# Fitting a nanobody to a lipoprotein-sorting protein

A lone tryptophan sits between two serines in a strand of our target, an outer membrane lipoprotein-sorting protein from Myxococcia. The site around it mixes small, polar and charged residues on neighboring strands and loops.

Target: MRARIVLWVCLVATGAGAAGAEVALEPAPEGVDARAIAARVEDIFRGRTSFMEATMTITSPRLPEPRRVSFRSWDDRPEKRSFIRILAPPKDKGMGFLKLHPNLWNYIPRVERTLRVPPSMMLQSWMGSDFTNDDLVRESSQLDDYDHSLLGVDPDQAGRRAYVLEYRPHEDAPVIWGRILSWVDSESYAPLRQDFFDEAGERLREQHFADIRDVQGRPFPHSWSMTPLDKEGHETAIEIHAVRFDEDFDDAIFTKRNLTRAQVRGLGK

Starting nanobody: QVQLVESGGGLVQPGRSLRLSCAASGYNISYKYSAWYRQAPGKQRELVASISSIGTTNYADSVKGRFTISRDNGKNTVYLQMNSLKPEDTAVYYCNVNFGTYWGQGTQVTVSS

Computed backbone of the complex, before any changes:
């Protein structure tokens, strides 16, 4: 009789009414280092530096058609700096976001104003999307601001066998999540999914990753989605058109002078 | 309640074509990641084709040039056109919407001489 074996974790993977979502998992294999996996995931998303060109599609029940925002992003992880330039639609073209840790500025070309984004607003919506400012400019680090443990194995996350990691923030970490669950392909270490929980254990959003292709030795997801679980019909998707890792950037990119350049027509390069 | 209903499977001879449909209800699939997976007996489920939120398609090497994924936002439906079918294409085909969040029940495709 095998009914007494605790190989099947009797966890319920639901977002409804529970203090936190739980997933039915197989036991983790011995010798799997959760922090090493989290470090690999952060490297897959960021490298030492990264450049991306992407389109964000924002869907909600209140929009008759999805809203689309195209942008370029430069991220410099060691120097803790990031720059984003909006390319489309025309009404937002030339808008910029400059992070020089711990500060974030937003340039609005229509009125030629630079606004400092207060630290309390780092967790607010970016461009009216389901992503936060922190999500886009990478102010927090899922590697450095959290402790990591391995909960087990999901045998079939969208057709992939995945490690399920738990990230818990350090006691004084300046983050909003009480817990993150992270699904990582057990063979390739491709990031597949993350569930985000508040400090009370409520699951507030899901992030999913797909269209995983090799970029410079990284299994990089070219399609991302963010679904808030408390806003029916809301979703934001990001499609990555181009990505390059580990280039040395001109320091001039990460300056207020570059942020406020008014000539958006010349920025298409 | 989100439901995905696959149709269009069946038994066909090699070299023939089938068109699979995945009709969604209770969820608007417009501008959502969608995919077709397949699983043959004793095999892992594998990605066959995907279409991104902006319409970018991707295909497994084994089906490139023969299969085409498409999405009709007006009909809330995802399609898989399968041409030049081979016995190796025999599997249960599953529709997937929103990055593995929603799955259909599957439709059998059997390619047999």
């Amino acid at each position: 009789m095998r009914a007494r074996i605790v190989l099947w974790v009797c966890l319920v993977a639901t977002g409804a009414g529970a203090a936190g979502a739980e997933v039915a998992l197989e036991p983790a294999p011995e010798g799997v280092d959760a922090r090493a996996i989290a470090a690999r995931v952060e490297d897959i998303f960021r490298g030492r530096t990264s450049f991306m060109e992407a389109t964000m599609t924002i869907t909600s029940p209140r929009l008759p058609e999805p809203r689309r925002v195209s942008f370029r992003s430069w991220d410099d992880r060691p120097e803790k700096r990031s720059f984003i330039r909006i390319l489309a639609p025309p009404k937002d073209k030339g808008m910029g976001f400059l992070k020089l840790h711990p500060n974030l500025w937003n340039y609005i070309p229509r009125v030629e104003r630079t606004l400092r984004v207060p630290p309390s607003m780092m967790l607010q919506s970016w461009m009216g999307s389901d992503f936060t400012n922190d999500d886009l400019v990478r102010e927090s680090s899922q590697l450095d601001d959290y402790d990591h443990s391995l909960l087990g194995v999901d045998p079939d996350q969208a057709g992939r066998r995945a490690y399920v990691l738990e990230y818990r923030p350090h006691e004084d970490a300046p983050v909003i999540w009480g817990r993150i669950l992270s699904w990582v392909d057990s063979e390739s270490y491709a990031p597949l999914r993350q569930d985000f929980f508040d400090e009370a254990g409520e699951r507030l959003r899901e992030q999913h990753f797909a269209d995983i292709r090799d970029v410079q030795g990284r299994p990089f997801p070219h399609s991302w989605s963010m679904t808030p679980l408390d806003k029916e019909g809301h979703e934001t998707a990001i499609e990555i058109h181009a990505v390059r890792f580990d280039e040395d950037f001109d320091d001039a990119i990460f300056t207020k002078r570059n942020l406020t350049r008014a000539q958006v027509r010349g920025l298409g390069k | 309640q989100v439901q995905l209903v696959e149709s269009g499977g069946g038994l066909v001879q090699p070299g023939r074509s089938l068109r699979l449909s995945c009709a969604a209800s209770g969820y608007n699939i417009s501008y959502k990641y969608s995919a077709w997976y397949r699983q043959a007996p004793g095999k892992q489920r594998e990605l066959v084709a995907s279409i991104s939120s902006i319409g970018t398609t991707n295909y497994a090497d084994s089906v490139k040039g023969r299969f085409t994924i498409s999405r009709d936002n007006g009909k809330n439906t995802v399609y898989l056109q399968m041409n030049s079918l081979k016995p190796e294409d025999t599997a249960v085909y599953y529709c997937n919407v929103n990055f593995g969040t929603y799955w259909g029940q599957g439709t059998q495709v059997t390619v047999s001489s």

Every structure and outcome here is computed, and nothing has been measured. Numbering runs sequentially along each chain, without an antibody numbering scheme.

Initially, the binder's F99 in CDR3 lies against target H208, F209, A210 and S223 through S225, including that tryptophan, W224. In CDR1, K32 pairs with target E235, and in CDR2, I54 touches target E239. Each mutant is built on the best design so far, the current lead.

## K32H and F99R

Due to K32H and F99R, the predicted interaction is undermined. The mutant has no reliable pose. Histidine probably cannot sustain lysine's salt bridge to target E235, and arginine puts a charge where a ring lay on target A210. Either could be responsible.

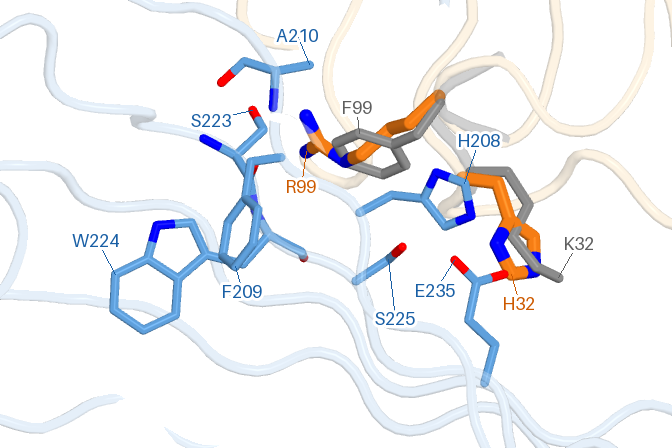
F99R and K32H, overlaid on the earlier pose near target H208, A210 and E235, with old side chains gray, new ones orange and target residues blue. The close-ups each come from a single predicted structure, whose polar contacts are dashed; the discussion ignores those that don't recur across predictions.

## I54L

The I54L mutant is predicted to show much stronger binding than the current lead. Leucine keeps the contact with target E239 and also reaches T55 and R68. Binder S52 and T56 gain hydrogen bonds to E239, and S53 settles against target T57, although K32 loses its salt bridge. Moving the side chain's branch point outward seems to seat CDR2 better. I54L carries forward.

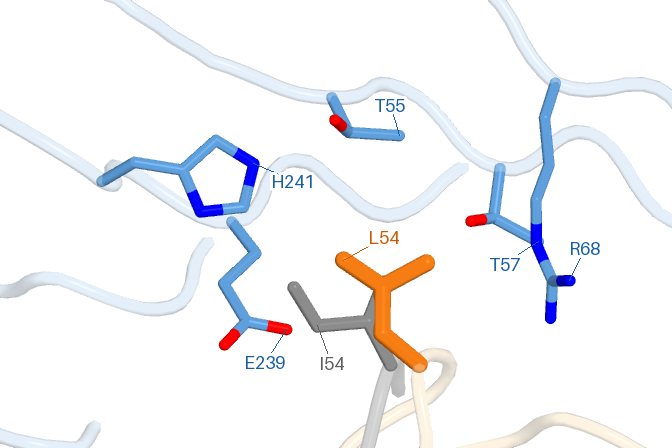
I54L with target T55, R68 and E239.

## S53R, G100Y and T101H

Per the model, S53R, G100Y and T101H probably impair recognition severely. No dependable pose emerges. Binder S53 had hydrogen-bonded to target T57, where arginine may be too bulky. G100 and T101 had little contact to lose, but their larger replacements could crowd CDR3.

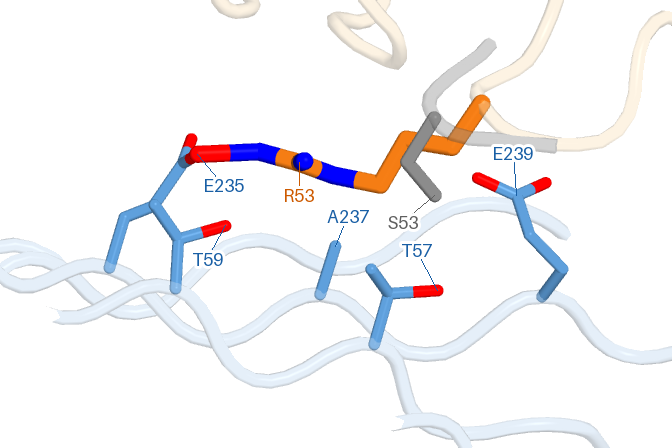
S53R with target T57, T59 and E239.

## Y33E and Y102V

As modelled, the mutant carrying Y33E and Y102V may well bind far less tightly than the current lead. Its placement is uncertain. Binder Y33 had covered target A210, a nonpolar spot poorly suited to glutamate. Y102 had no stable target contact, though it could support its own loop.

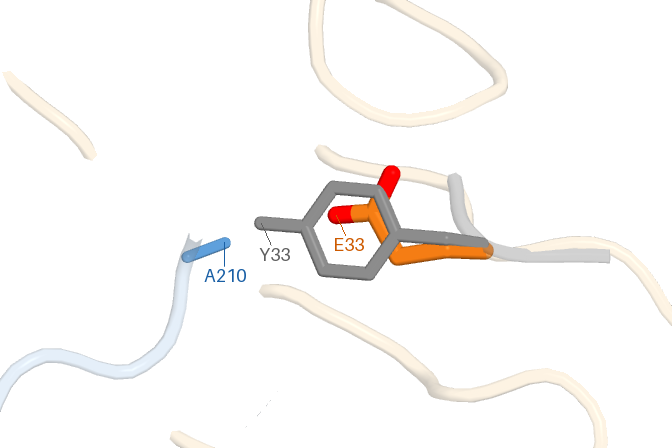
Y33E, overlaid on the earlier pose beside target A210.

## F99Y and G100N

F99Y and G100N, applied together, yield a looser predicted binder. Tyrosine keeps the ring's packing and hydrogen-bonds to target S223 and the W224 backbone, while N100 meets target A158 and K32 regains its salt bridge. However, the backbone bond to target H208 disappears, as do binder Y27's bond to E235 and Q44's contact with G159. New polar contacts apparently do not cover those losses.

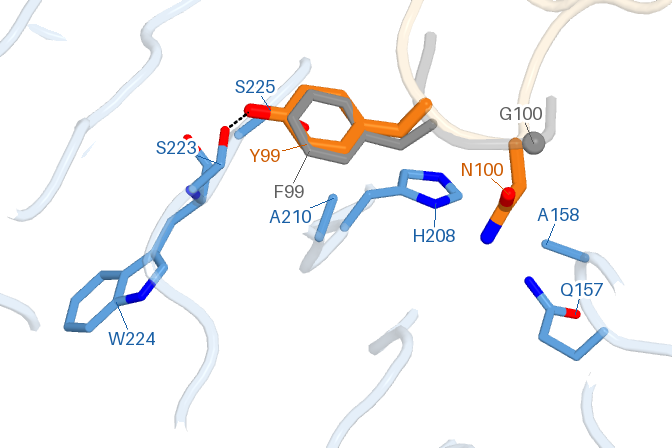
F99Y and G100N with target A158, H208, S223 and W224.

## T56L and N58T

With T56L and N58T, the modelled interaction weakens. Leucine cannot keep T56's hydrogen bond to target E239, and binder S52 loses its own, now merely resting there. Position 58 only grazes target D211 either way. Leaving the E239 carboxylate short of partners is a plausible cost.

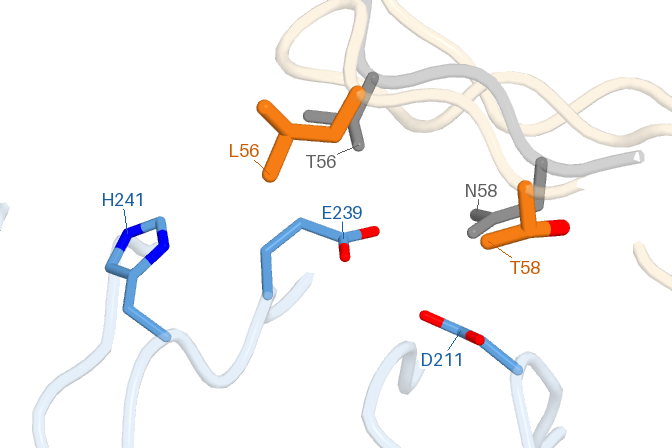
N58T and T56L with target D211 and E239.

## Y31I, N98Y and G100K

The Y31I, N98Y and G100K mutant is expected to bind far more weakly than the current lead. It has no trustworthy pose. The binder gives up Y31's ring against target P66 and enlarges two CDR3 residues that had little or no contact. Their effects cannot be separated.

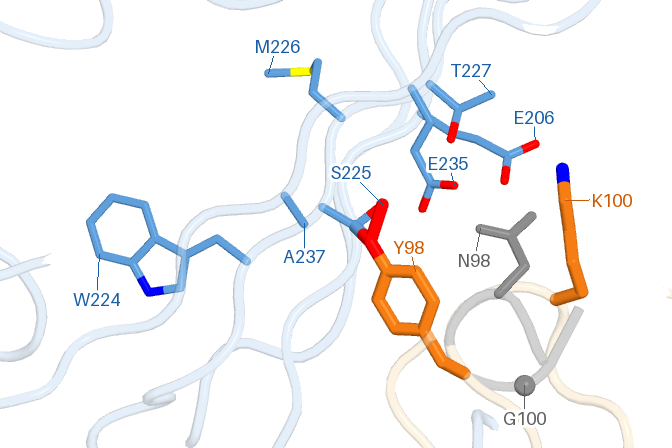
N98Y and G100K with target S225, T227 and E235.

## K32D, S52M and F99N

According to the model, K32D, S52M and F99N probably damage recognition badly. The complex is not reliably placed, and each mutation has a possible cost. Aspartate brings like charge toward target E235, methionine cannot donate serine's hydrogen bond to E239, and asparagine removes the ring over H208 and A210.

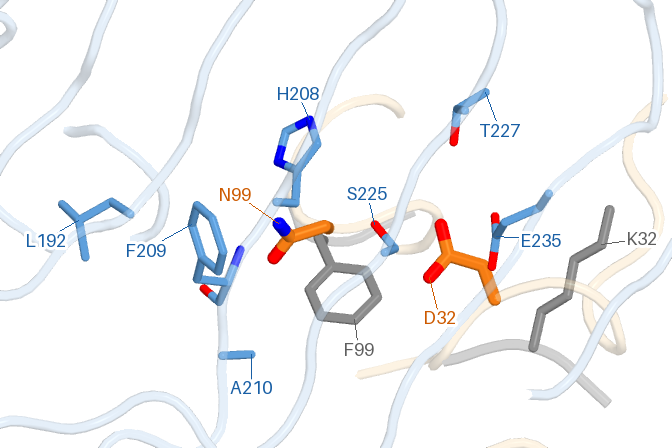
F99N and K32D, overlaid on the earlier pose near target H208, A210 and E235.

## S52N and N98F

The mutant with S52N and N98F is predicted to bind more tightly than the current lead. N52 keeps the hydrogen bond to target E239 and adds packing, while binder S53 gains a bond there as T56 loses one. F98 rests on target T227, which asparagine only brushed. Both mutations may improve the fit, and both carry forward.

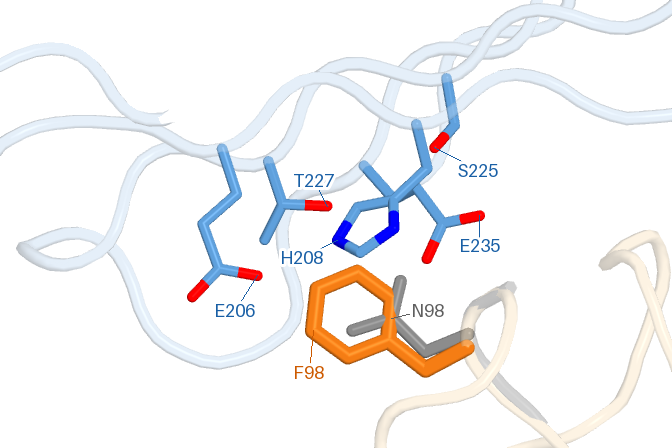
N98F with target S225, T227 and E235.

## S53V, F99A and T101Q

S53V, F99A and T101Q yield a much looser predicted binder. The pose shifts, with A99 against target S223 through S225 and Q101 hydrogen-bonding to S225, T227 and the E206 backbone. But position 99 leaves target H208, and V53 loses serine's bonds to E239 and R68. Those losses may outweigh the gains.

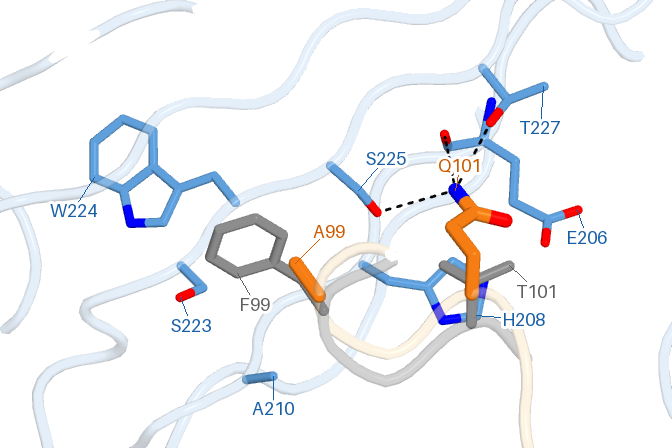
F99A and T101Q near target H208, S225 and T227, with the old binder overlaid on the new pose.

## Y33F, S53V and T101Q

Due to Y33F, S53V and T101Q, the predicted interaction is badly undermined. F33 still covers target A210 and adds S223, while Q101 lies against H208. V53 touches target T57 and A237 but again loses serine's hydrogen bonds. That makes valine a suspect, although both of its mutants also carry T101Q.

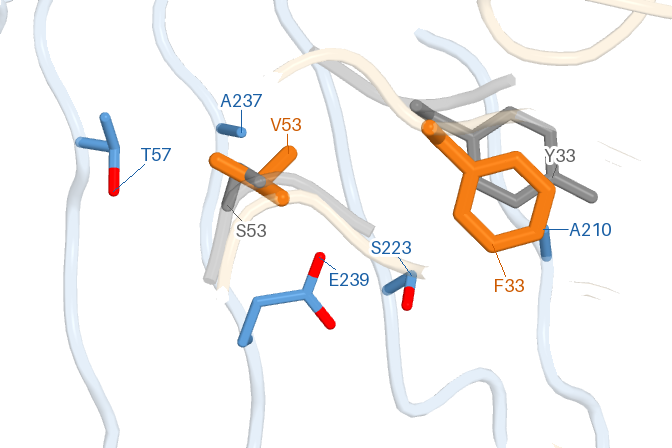
S53V and Y33F with target T57, A210, A237 and E239.

## S34M, F99A and T101Q

The S34M, F99A and T101Q mutant is expected to bind more strongly than the current lead. In a shifted pose, A99 touches target A210 and makes a backbone hydrogen bond to Q157. Q101 lies on target H208 and bonds to S225, T227 and E235. Binder F98 now occupies the S223 through S225 stretch, and Y31 moves from target P66 to T57 and R68.

F99A and T101Q fared poorly alongside S53V, so retaining serine, adding methionine, or both make the difference. M34 has no stable target contact, so any effect is probably indirect. All three mutations carry forward.

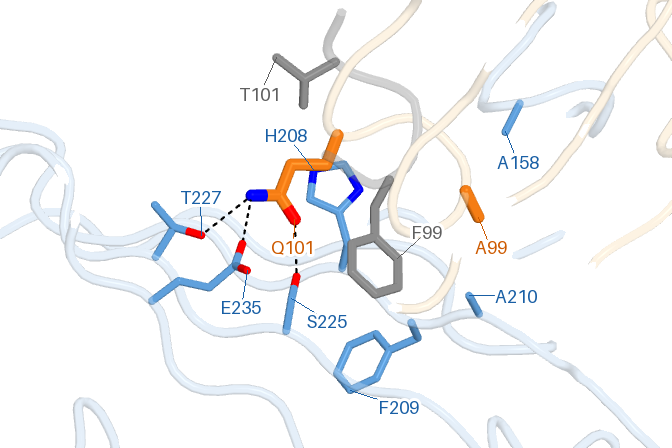
F99A and T101Q with target H208, A210, S225, T227 and E235.

## N28T and L54R

Per the model, N28T and L54R probably impair recognition. R54 hydrogen-bonds to target H241 but loses leucine's packing on E239, forming no salt bridge despite the opposite charges. Position 28 loses a faint touch on target P66, and binder A99 loses its bond to Q157. Leucine's fit may matter more than charge here.

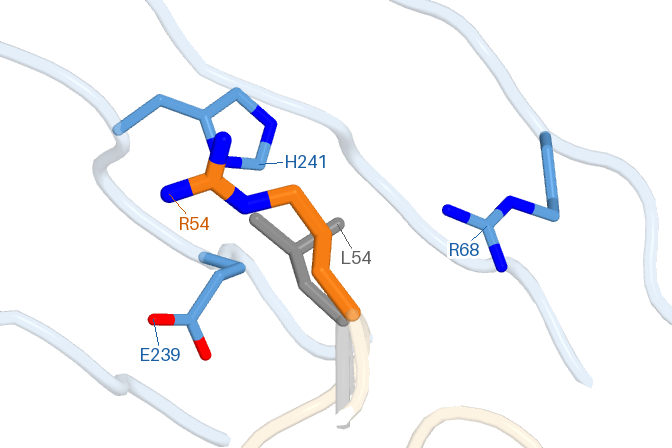
L54R with target R68, E239 and H241.

## K32G, F98N and A99W

As modelled, the mutant with K32G, F98N and A99W may well bind far less tightly than the current lead. No convincing pose results. Glycine erases K32's links to target T59 and E235, asparagine removes the ring against W224 and A237, and tryptophan may overfill the space beside A210.

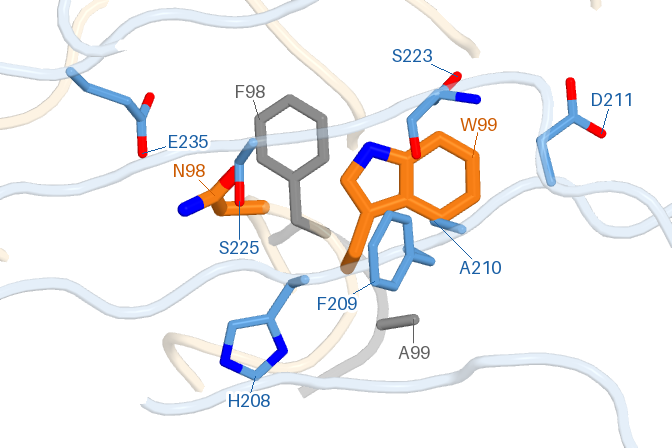
A99W and F98N, overlaid on the earlier pose near target A210, S223 and S225.

## Y31K and F98L

Y31K and F98L yield a far looser predicted binder. Its position is unresolved. Lysine replaces the ring against target T57 and R68 and may be repelled by that arginine. Leucine stays hydrophobic but lacks the flat face F98 laid across the strands. Either loss could matter.

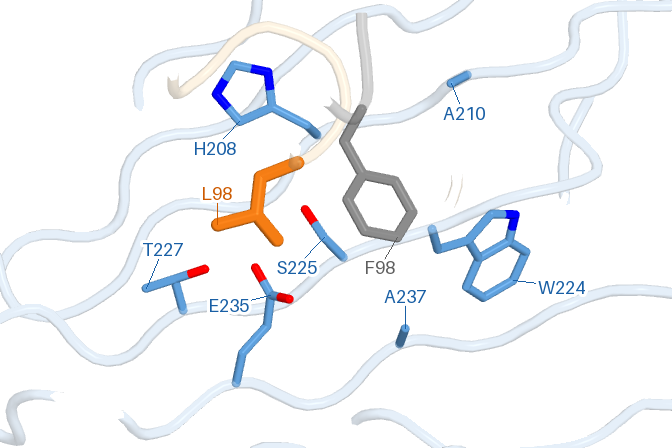
F98L, overlaid on the earlier pose near target W224, S225 and A237.

## Y33F and N52S

With Y33F and N52S, the modelled interaction is greatly weakened. F33 keeps tyrosine's packing on target A210, D211 and S223. S52, however, loses the hydrogen bond to E239 and hardly reaches it, while binder Y31 slips off target T57. Serine did bond to E239 earlier, so this pose may need asparagine's reach. The missing tyrosine hydroxyl could also contribute.

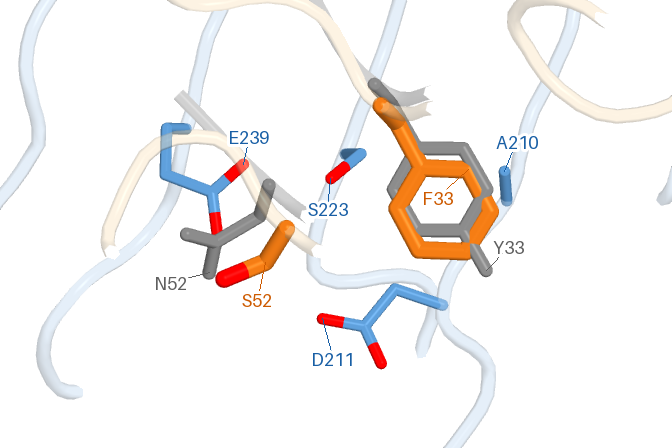
Y33F and N52S with target A210, D211, S223 and E239.

## What this target wants

The best design combines S34M, S52N, I54L, N98F, F99A and T101Q. It has a confidently modelled interface and is predicted to bind far better than the start.

Final nanobody: QVQLVESGGGLVQPGRSLRLSCAASGYNISYKYMAWYRQAPGKQRELVASINSLGTTNYADSVKGRFTISRDNGKNTVYLQMNSLKPEDTAVYYCNVFAGQYWGQGTQVTVSS

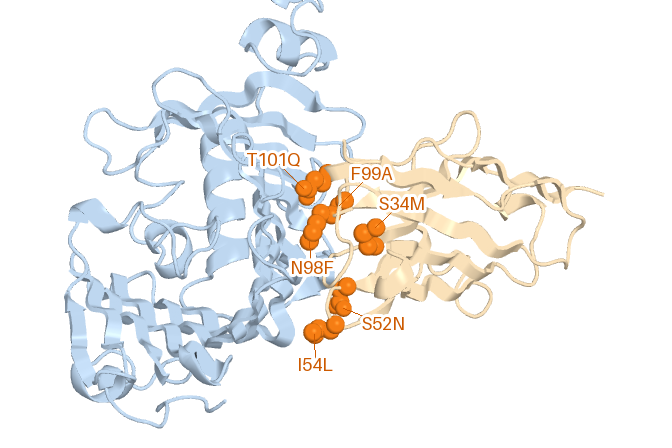
The final complex, with the target pale blue, the binder pale orange and mutated side chains as orange spheres.

Around target E239, the predictions favor a hydrogen-bond donor at binder 52, a small serine at 53 and leucine at 54. I54L is the only mutation whose benefit is isolated.

Across the central strands, they favor F98 against target S223 through S225 and A237, a small A99 beside A210, and Q101 bonding to S225, T227 and E235. That arrangement appears with M34, and the two are best kept together.

In CDR1, the favored design keeps tyrosines at 31 and 33 for packing, with Y27 and K32 facing target E235. Framework Y37, Q44, R45 and W103 hold the target's P155 through G159 loop, where R45 pairs with D156.

The predictions disfavor combinations that strip CDR1 of its rings or lysine, put valine or arginine at 53, replace G100, or leave E239 short of donors. Extra hydrogen bonds or a restored salt bridge do not by themselves ensure a better predicted binder.